The target is a tail fiber domain-containing protein from Citrobacter, and the sequence here may be just one domain of it. The binding site runs along a helix rich in leucine, isoleucine and valine, with charged residues at its edges and a neighboring patch that includes methionine and phenylalanine.

Target sequence: MPYSSGTLALQGTSGLAYKRDIKDADLAEAVNRIDALRMVNFVYNDDEQNRERFGIIAEEAELVAPQYIKHNYEEIADIMDDDGNKIGAETRDRPSVDNNPIVMDLLGYVKHLKAEIEMLKTALKG

The starting binder is a helical minibinder of 80 residues: DDDEDEFEELERLMKQLIEEIGLDDEEAEKLEKAVNLAIELIQRAKNDEEDINKLRRFVRYLAELVREFRKKYAERNKKQ

A model of the two together, with the target as the first chain:
């Protein structure tokens, strides 16, 4: 199943059989990564409607949570010799935000808050 | 559309919590309800960047609310 193994791995990577070195996560690290992100309002340069967006800057996020950033290297031009032979390609890095680790860290963050609320509720009664 | 209704419910709960002054079981229950709703919304989030950004904002507000609740609890216990 040549093409299916890649697709199947994406579908099946959540299960125990596909994971190793399993340890309990430190939820405070999820909190720290999310809290370290500077949240900004911005407009994309090419948005003619000037819509204000809410998000993060990839270069800033990479300094504190590199797992949130994917690097995509694209060919933008052929490099030719004087005889017209392709000898290489000019490339650029197009970084993008990977939402999967962010979503997991947000879940960890809110679970951390839930535990704190439970402790406070007990203290109020007690 | 259904997600939009749940985002609106979460926002309503958070506004109620911000406006309430009391440090009591009712406020703690509302805060727990808001946290549980946020967990459900995060678990259903896909690769929709707009929804994920809304959730990041809500998590920040929840963290601030928990911090304020903890601060009020500490202030109540410092009466001397």
């Amino acid at each position: 199943m040549p093409y299916s193994s890649g697709t199947l791995a994406l579908q099946g990577t959540s299960g125990l059989a596909y994971k190793r070195d399993i340890k309990d996560a430190d939820l405070a690290e999820a909190v720290n990564r999310i809290d370290a992100l500077r949240m900004v309002n911005f407009v994309y340069n090419d948005d003619e409607q000037n819509r204000e967006r809410f998000g993060i800057i990839a270069e800033e996020a990479e300094l504190v949570a590199p797992q949130y950033i994917k690097h995509n290297y694209e060919e933008i031009a052929d490099i030719m010799d004087d005889d017209g032979n392709k000898i290489g390609a000019e490339t650029r890095d197009r970084p993008s935000v990977d939402n999967n680790p962010i979503v997991m860290d947000l879940l960890g963050y809110v679970k951390h808050l839930k535990a704190e609320i439970e402790m406070l509720k007990t203290a109020l009664k007690g | 559309d259904d997600d939009e209704d749940e985002f609106e419910e979460l926002e309503r709960l958070m506004k109620q919590l911000i406006e309430e002054i009391g440090l009591d079981d009712e406020e703690a229950e509302k805060l727990e309800k808001a946290v549980n709703l946020a967990i459900e919304l995060i678990q259903r989030a896909k690769n929709d960047e707009e929804d994920i950004n809304k959730l990041r904002r809500f998590v920040r507000y929840l963290a601030e609310l928990v911090r304020e609740f903890r601060k009020k609890y500490a202030e109540r216990n410092k009466k001397q």

Nothing here comes from an assay: the structures and all effects on binding are a model's predictions. At each step, a script makes substitutions in the baseline, the best binder so far.

Step 1 is D25A+R70S. Binder D25 grazes target L124 and K125, while R70 forms a salt bridge with target E116 and rests against L120. Would this be a gain or a loss for binding?

Prediction: Neither one, so the baseline stays. Serine gives up the salt bridge, and binder Y73 picks up target L120. That bridge may be dispensable.

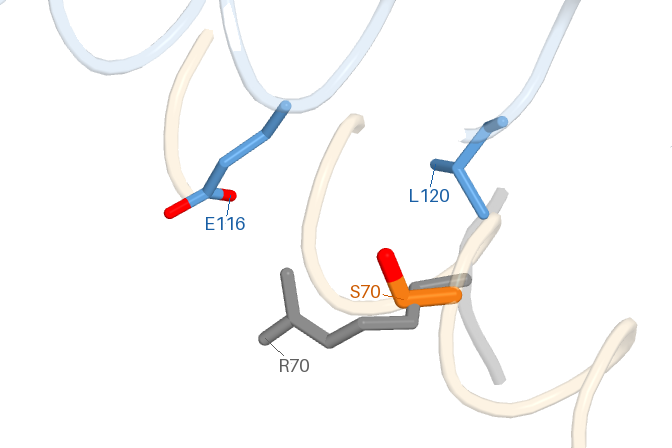
R70S beside target E116 and L120, with the old side chain gray, the new one orange and target residues blue. Only one of the repeated predictions is pictured each time, with dashes for its possible hydrogen bonds; the discussion ignores those that don't recur across predictions.

Step 2 is L62F+F69H. Binder L62 brushes target L113, and F69 lies against target L120 and L124. True or false: binding changes very little.

Prediction: False; binding deteriorates sharply, and no reliable complex emerges. Polar histidine may suit those leucines poorly, or the larger residue at 62 may crowd its surroundings.

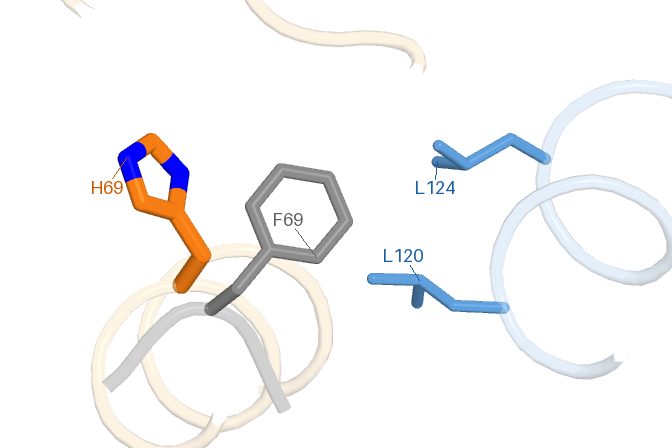
F69H with target L120 and L124.

Step 3 is E29D+N53Y+V66Y. Binder E29 pairs with target K121, N53 hydrogen-bonds to the backbone of target F54, and V66 sits among target L113, E116 and I117. What's the binding verdict?

Prediction: Unfavorable, with weaker binding. D29 keeps the salt bridge, Y53 spreads across the target's F54 patch but loses the backbone bond, and Y66 hydrogen-bonds to target E116. The lost bond or the extra bulk may outweigh the new contacts.

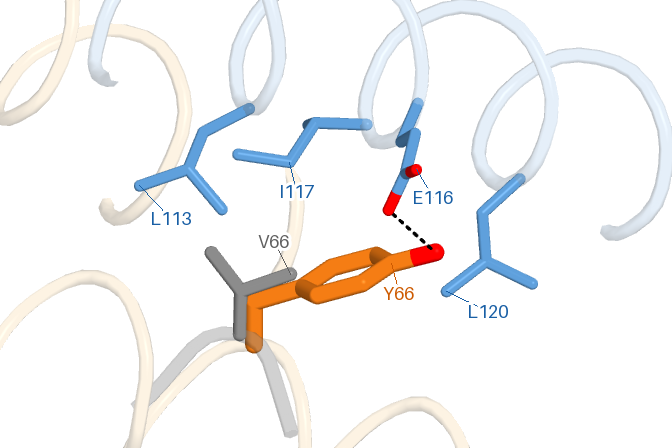
V66Y with target L113, E116, I117 and L120.

Step 4, E29K+R60K, reverses the charge facing target K121 and replaces an arginine that skims target M39. Does it damage the interface?

Prediction: Yes, binding likely suffers. Neither lysine keeps a steady contact with the target, and K29 may be repelled by K121.

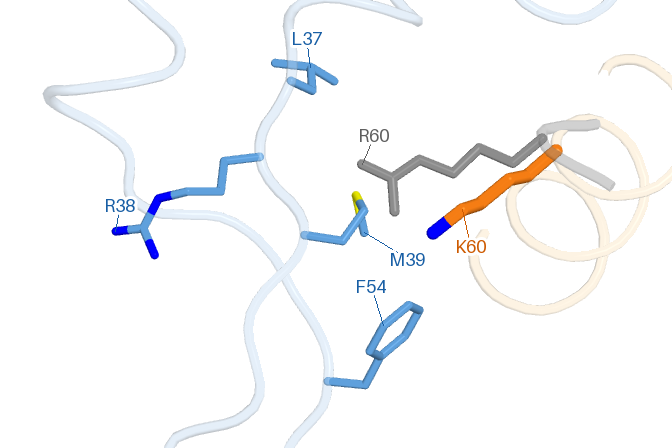
R60K with target L37, R38, M39 and F54.

Step 5, R57V+R60K, repeats the substitution near target M39 and replaces binder R57, which has no consistent partner on the target. Does it do anything to binding?

Prediction: Not really, it's neutral, and the baseline stands even though V57 reaches target F54. R60K appears tolerable here, which points to E29K as the likelier problem in step 4.

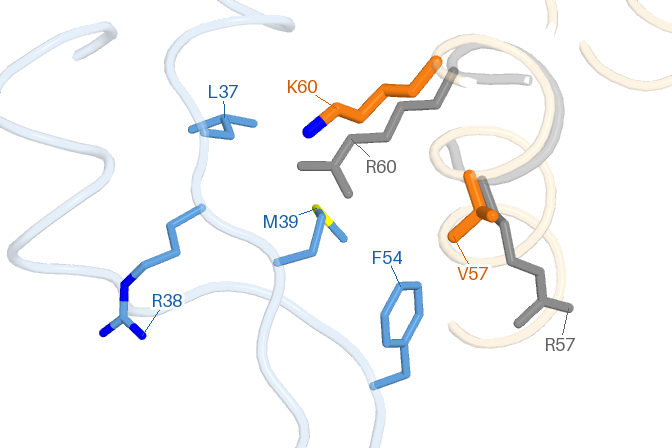
R57V+R60K with target L37, R38, M39 and F54.

Step 6 is E29L+V59L. Binder E29 pairs with target K121, and V59 nestles among target L106, Y109 and V110. Does this variant bind more tightly or more loosely than the baseline?

Prediction: Far more loosely, with no convincing bound arrangement. Leucine cannot form a salt bridge at 29 and may be too long at 59, but the effects cannot be separated.

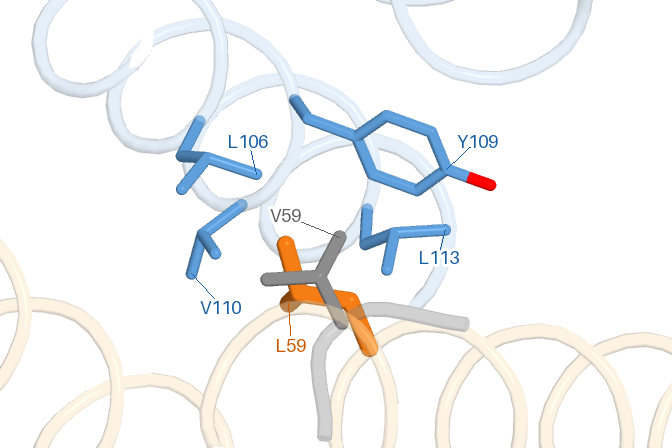
V59L with target L106, Y109, V110 and L113.

Step 7, E29Y+L62W, puts aromatic rings in place of the glutamate paired with target K121 and the leucine brushing target L113. Is that a gain or a loss?

Prediction: A large loss, and the model cannot place the binder with confidence. Both variants with an aromatic at 62 fare badly, which suggests crowding, although each carries another substitution.

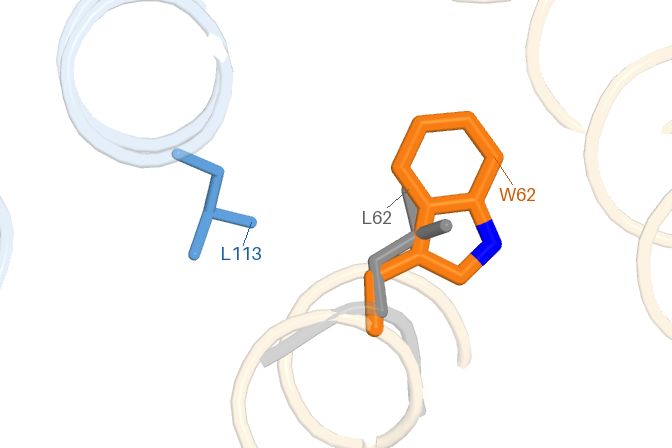
L62W with target L113.

Step 8 is A63I+V66H. Binder A63 sits against target Y109 and L113, and V66 against target L113, E116 and I117. True or false: binding hardly changes.

Prediction: False; it falls steeply, leaving no trustworthy complex. Isoleucine may overfill alanine's space, and histidine may be a poor match for the largely nonpolar surface beside it.

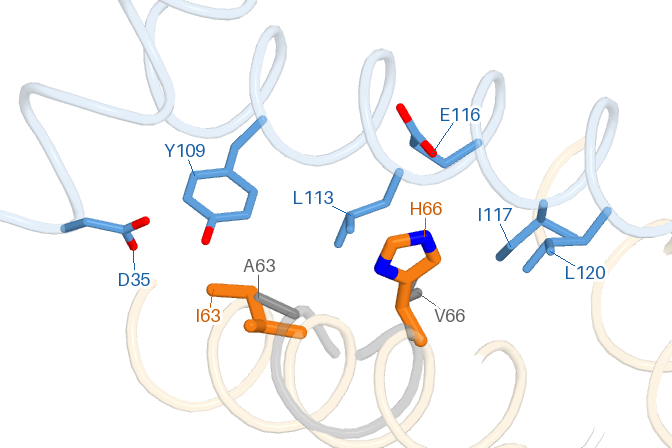
A63I+V66H with target Y109, L113, E116 and I117.

Step 9 is E29D+L55N+A63V. Binder E29 pairs with target K121, L55 grazes target L106, and A63 meets target Y109 and L113. What's the verdict on binding?

Prediction: Unfavorable, with much weaker binding and no dependable structure to inspect. Valine could be too bulky at 63, or polar asparagine could disturb the binder's packing at 55.

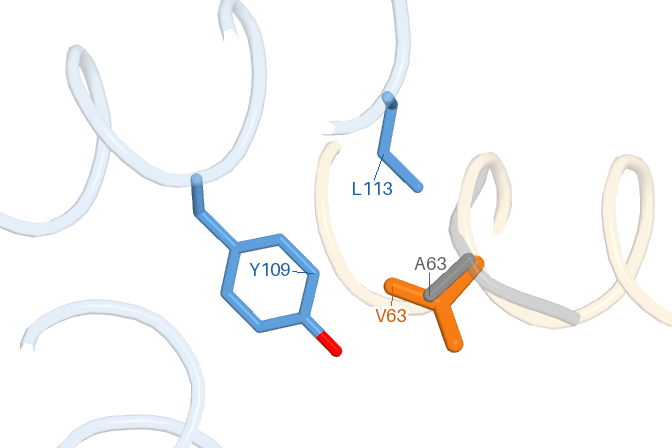
A63V with target Y109 and L113.

Step 10 is N53I+R60F+A63T. Binder N53 bonds to the backbone of target F54, R60 skims target M39, and A63 touches target Y109 and L113. Does this harm the interface?

Prediction: Yes, binding likely suffers badly. I53 still touches F54 but loses the hydrogen bond, and F60 finds no steady partner. T63 hydrogen-bonds to Y109 but leaves L113. The new bond apparently cannot offset these losses.

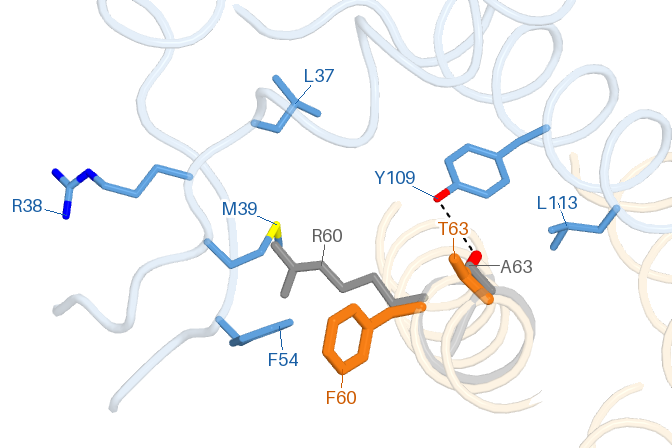
R60F+A63T with target M39, F54, Y109 and L113.

Step 11 is L23R+A63P. Binder L23, in a loop, lightly touches target L124, while A63 faces target Y109 and L113 from the third helix. Is binding affected at all?

Prediction: Yes, it weakens greatly, with no credible bound structure. Proline probably disrupts the helix, though the new arginine may contribute.

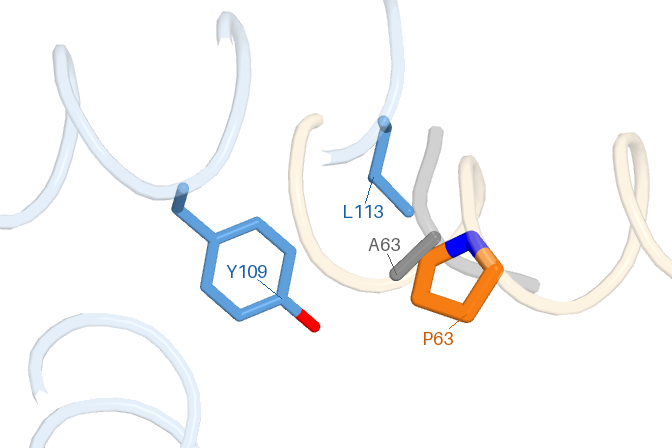
A63P with target Y109 and L113.

Step 12 is A28V+I39G, both in the binder's second helix. A28 rests on target K121, and I39 on target V110. Is binding tighter or looser?

Prediction: Tighter, and this becomes the baseline. V28 stays on K121, while G39 only grazes target L107 and V110. Binder E32, V35 and R56 gain contacts with target I117, L113 and I34, respectively. Meanwhile V35 leaves target V110 and K114, and E29 loses its salt bridge. Removing bulk at 39 may let the helices settle differently, but neither substitution is tested alone.

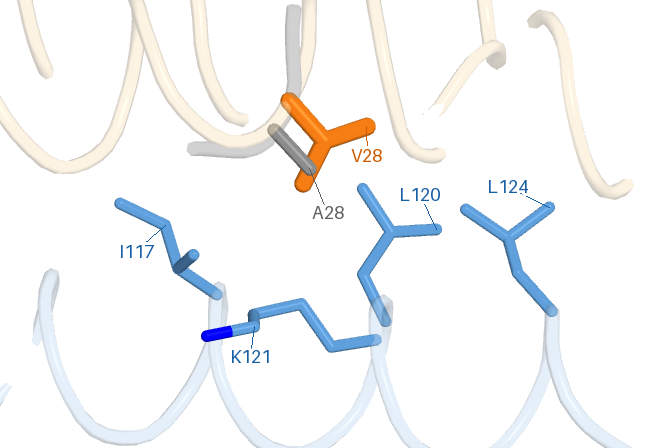
A28V with target I117, L120, K121 and L124.

Step 13 is K54R+R56I+R60Q. In the new baseline, binder K54 brushes target F54, and R56 lies against target I34, L37, M39 and L106. Binder R60 now touches target I34, forms a salt bridge with D35 and hydrogen-bonds to the L37 backbone. Would this be a gain or a loss?

Prediction: A gain, and all three substitutions carry forward. Binder I56 fits against target L37, M39, I102 and L106, Q60 bonds to the backbones of target I34 and L37, and R54 remains peripheral. The oily pocket plausibly prefers a nonpolar side chain, and glutamine can bond to backbone without bringing a charge, though the credit cannot be divided.

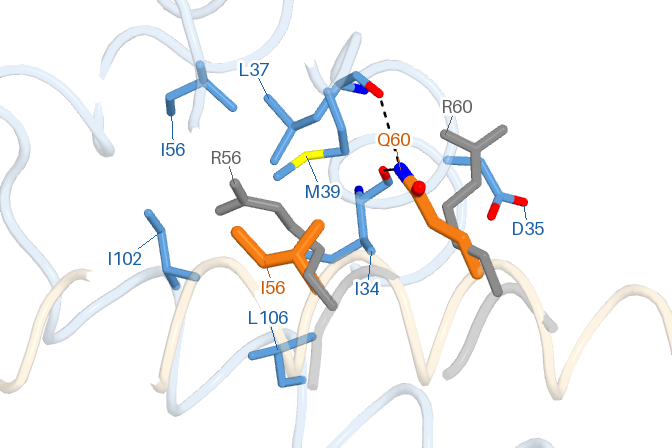
R56I+R60Q with target I34, D35, L37, M39, I102 and L106.

Step 14 is I42W+E49Q. Binder I42 presses against target L106 and L107, and E49 skims target V97 and N99. True or false: binding stays much the same.

Prediction: False; it deteriorates severely. W42 contacts target V103 and L107 but no longer L106, while Q49 hydrogen-bonds to N99. Tryptophan may be too large to sit where isoleucine does.

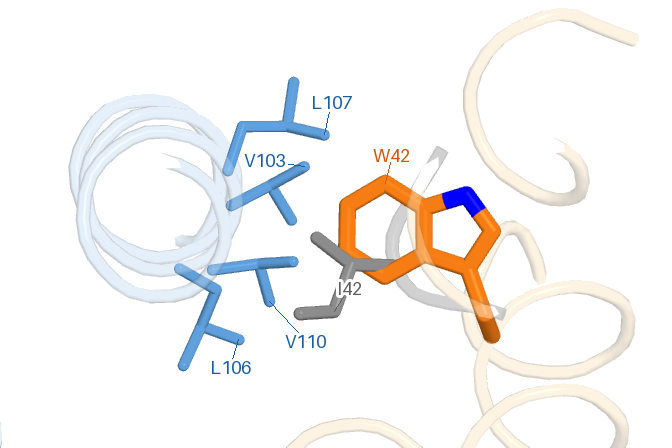
I42W with target V103, L106, L107 and V110.

Step 15 is L55I+R67K. Binder L55 has only glancing contact with target L106, as does R67 with target D35 and Y109. What's the binding verdict?

Prediction: Indifferent, with no real change, so the baseline stays. I55 still grazes L106, and K67 has no steady partner. These marginal contacts seem to tolerate similar chemistry.

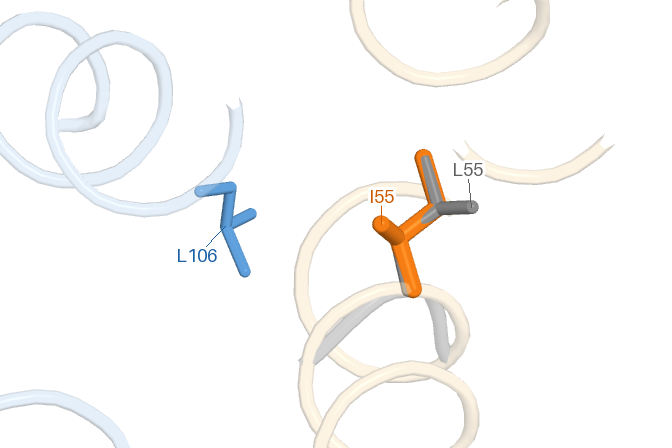
L55I with target L106.

Step 16 is N47Y+I56V+Y73I. Binder N47 brushes target N99 and N100, I56 fills the pocket around target M39, and Y73 covers target L120, A123 and L124. Does this damage the interface?

Prediction: No, binding likely holds, and the baseline is unchanged. V56 keeps M39 and L106 but loses L37 and I102. I73 retains tyrosine's partners, and Y47 just skims N99. Nonpolar character may matter more than exact shape at 56 and 73.

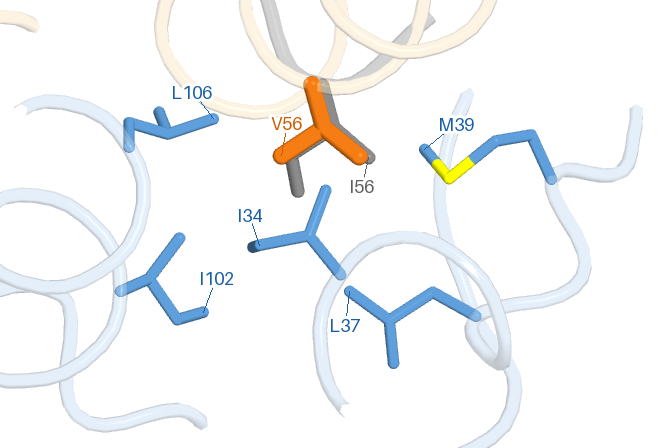
I56V with target I34, L37, M39, I102 and L106.

Step 17 is L31V+N36Q+L55E. Binder L31 rests on target I117, while N36 and L55 graze target K114 and L106, respectively. Does it do anything to binding?

Prediction: Yes, it weakens it greatly. The substituted positions keep their partners, so their contacts do not explain the drop. One possibility is that a charge at 55 upsets the binder's own packing.

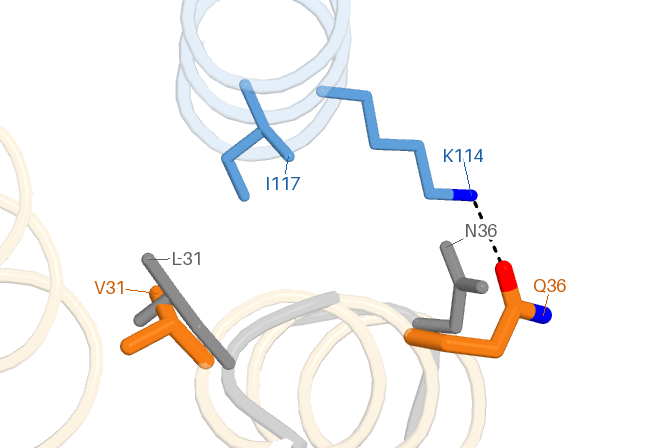
L31V+N36Q with target K114 and I117.

Step 18 is L31F+A45S+E49S. Binder L31 touches target I117, A45 has no regular target contact, and E49 skims target V97 and N99. Does the variant bind more tightly or more loosely?

Prediction: Neither; it binds about as well and is not carried forward. F31 stays on I117, S49 hydrogen-bonds to N99, and S45 remains unengaged. There seems to be room for a ring at 31.

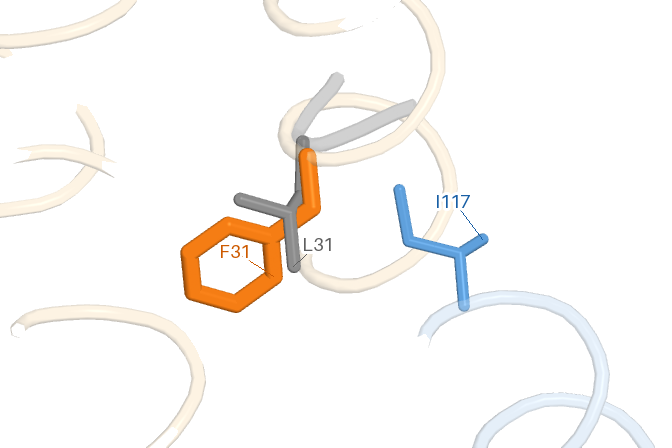
L31F with target I117.

The best design overall comes from step 13. It carries A28V+I39G+K54R+R56I+R60Q and is predicted to bind far better than the starting design, with a confidently modelled interface.

Final sequence: DDDEDEFEELERLMKQLIEEIGLDDEEVEKLEKAVNLAGELIQRAKNDEEDINRLIRFVQYLAELVREFRKKYAERNKKQ

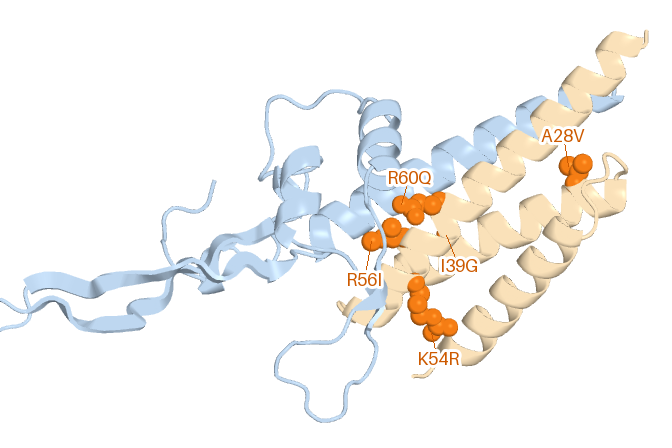
The final complex, with the target pale blue, the binder pale orange and the side chains that differ from the start as orange spheres.

For this target, the predictions favor a nonpolar stripe laid along the helix from V103 to L124. Binder L31, V35 and I42 supply it from one helix, and I52, V59, A63, V66, F69 and Y73 from the next. They also favor an aliphatic residue at binder position 56, facing target M39 and L106, flanked by the amides of N53 and Q60, which bond to the target's backbone. Valine at 28 and glycine at 39 are favored as a pair. At the edges, binder E32 and R70 form salt bridges with target K121 and E116, though the latter looks expendable.

The predictions argue against extra bulk at binder positions 42, 59, 62 and 66, replacing the alanine at 63, polar residues at 55 or 69, and a positive charge at 29. Each warning is an inference from combined substitutions. Across these steps, a close nonpolar fit appears to count for more than simply adding hydrogen bonds.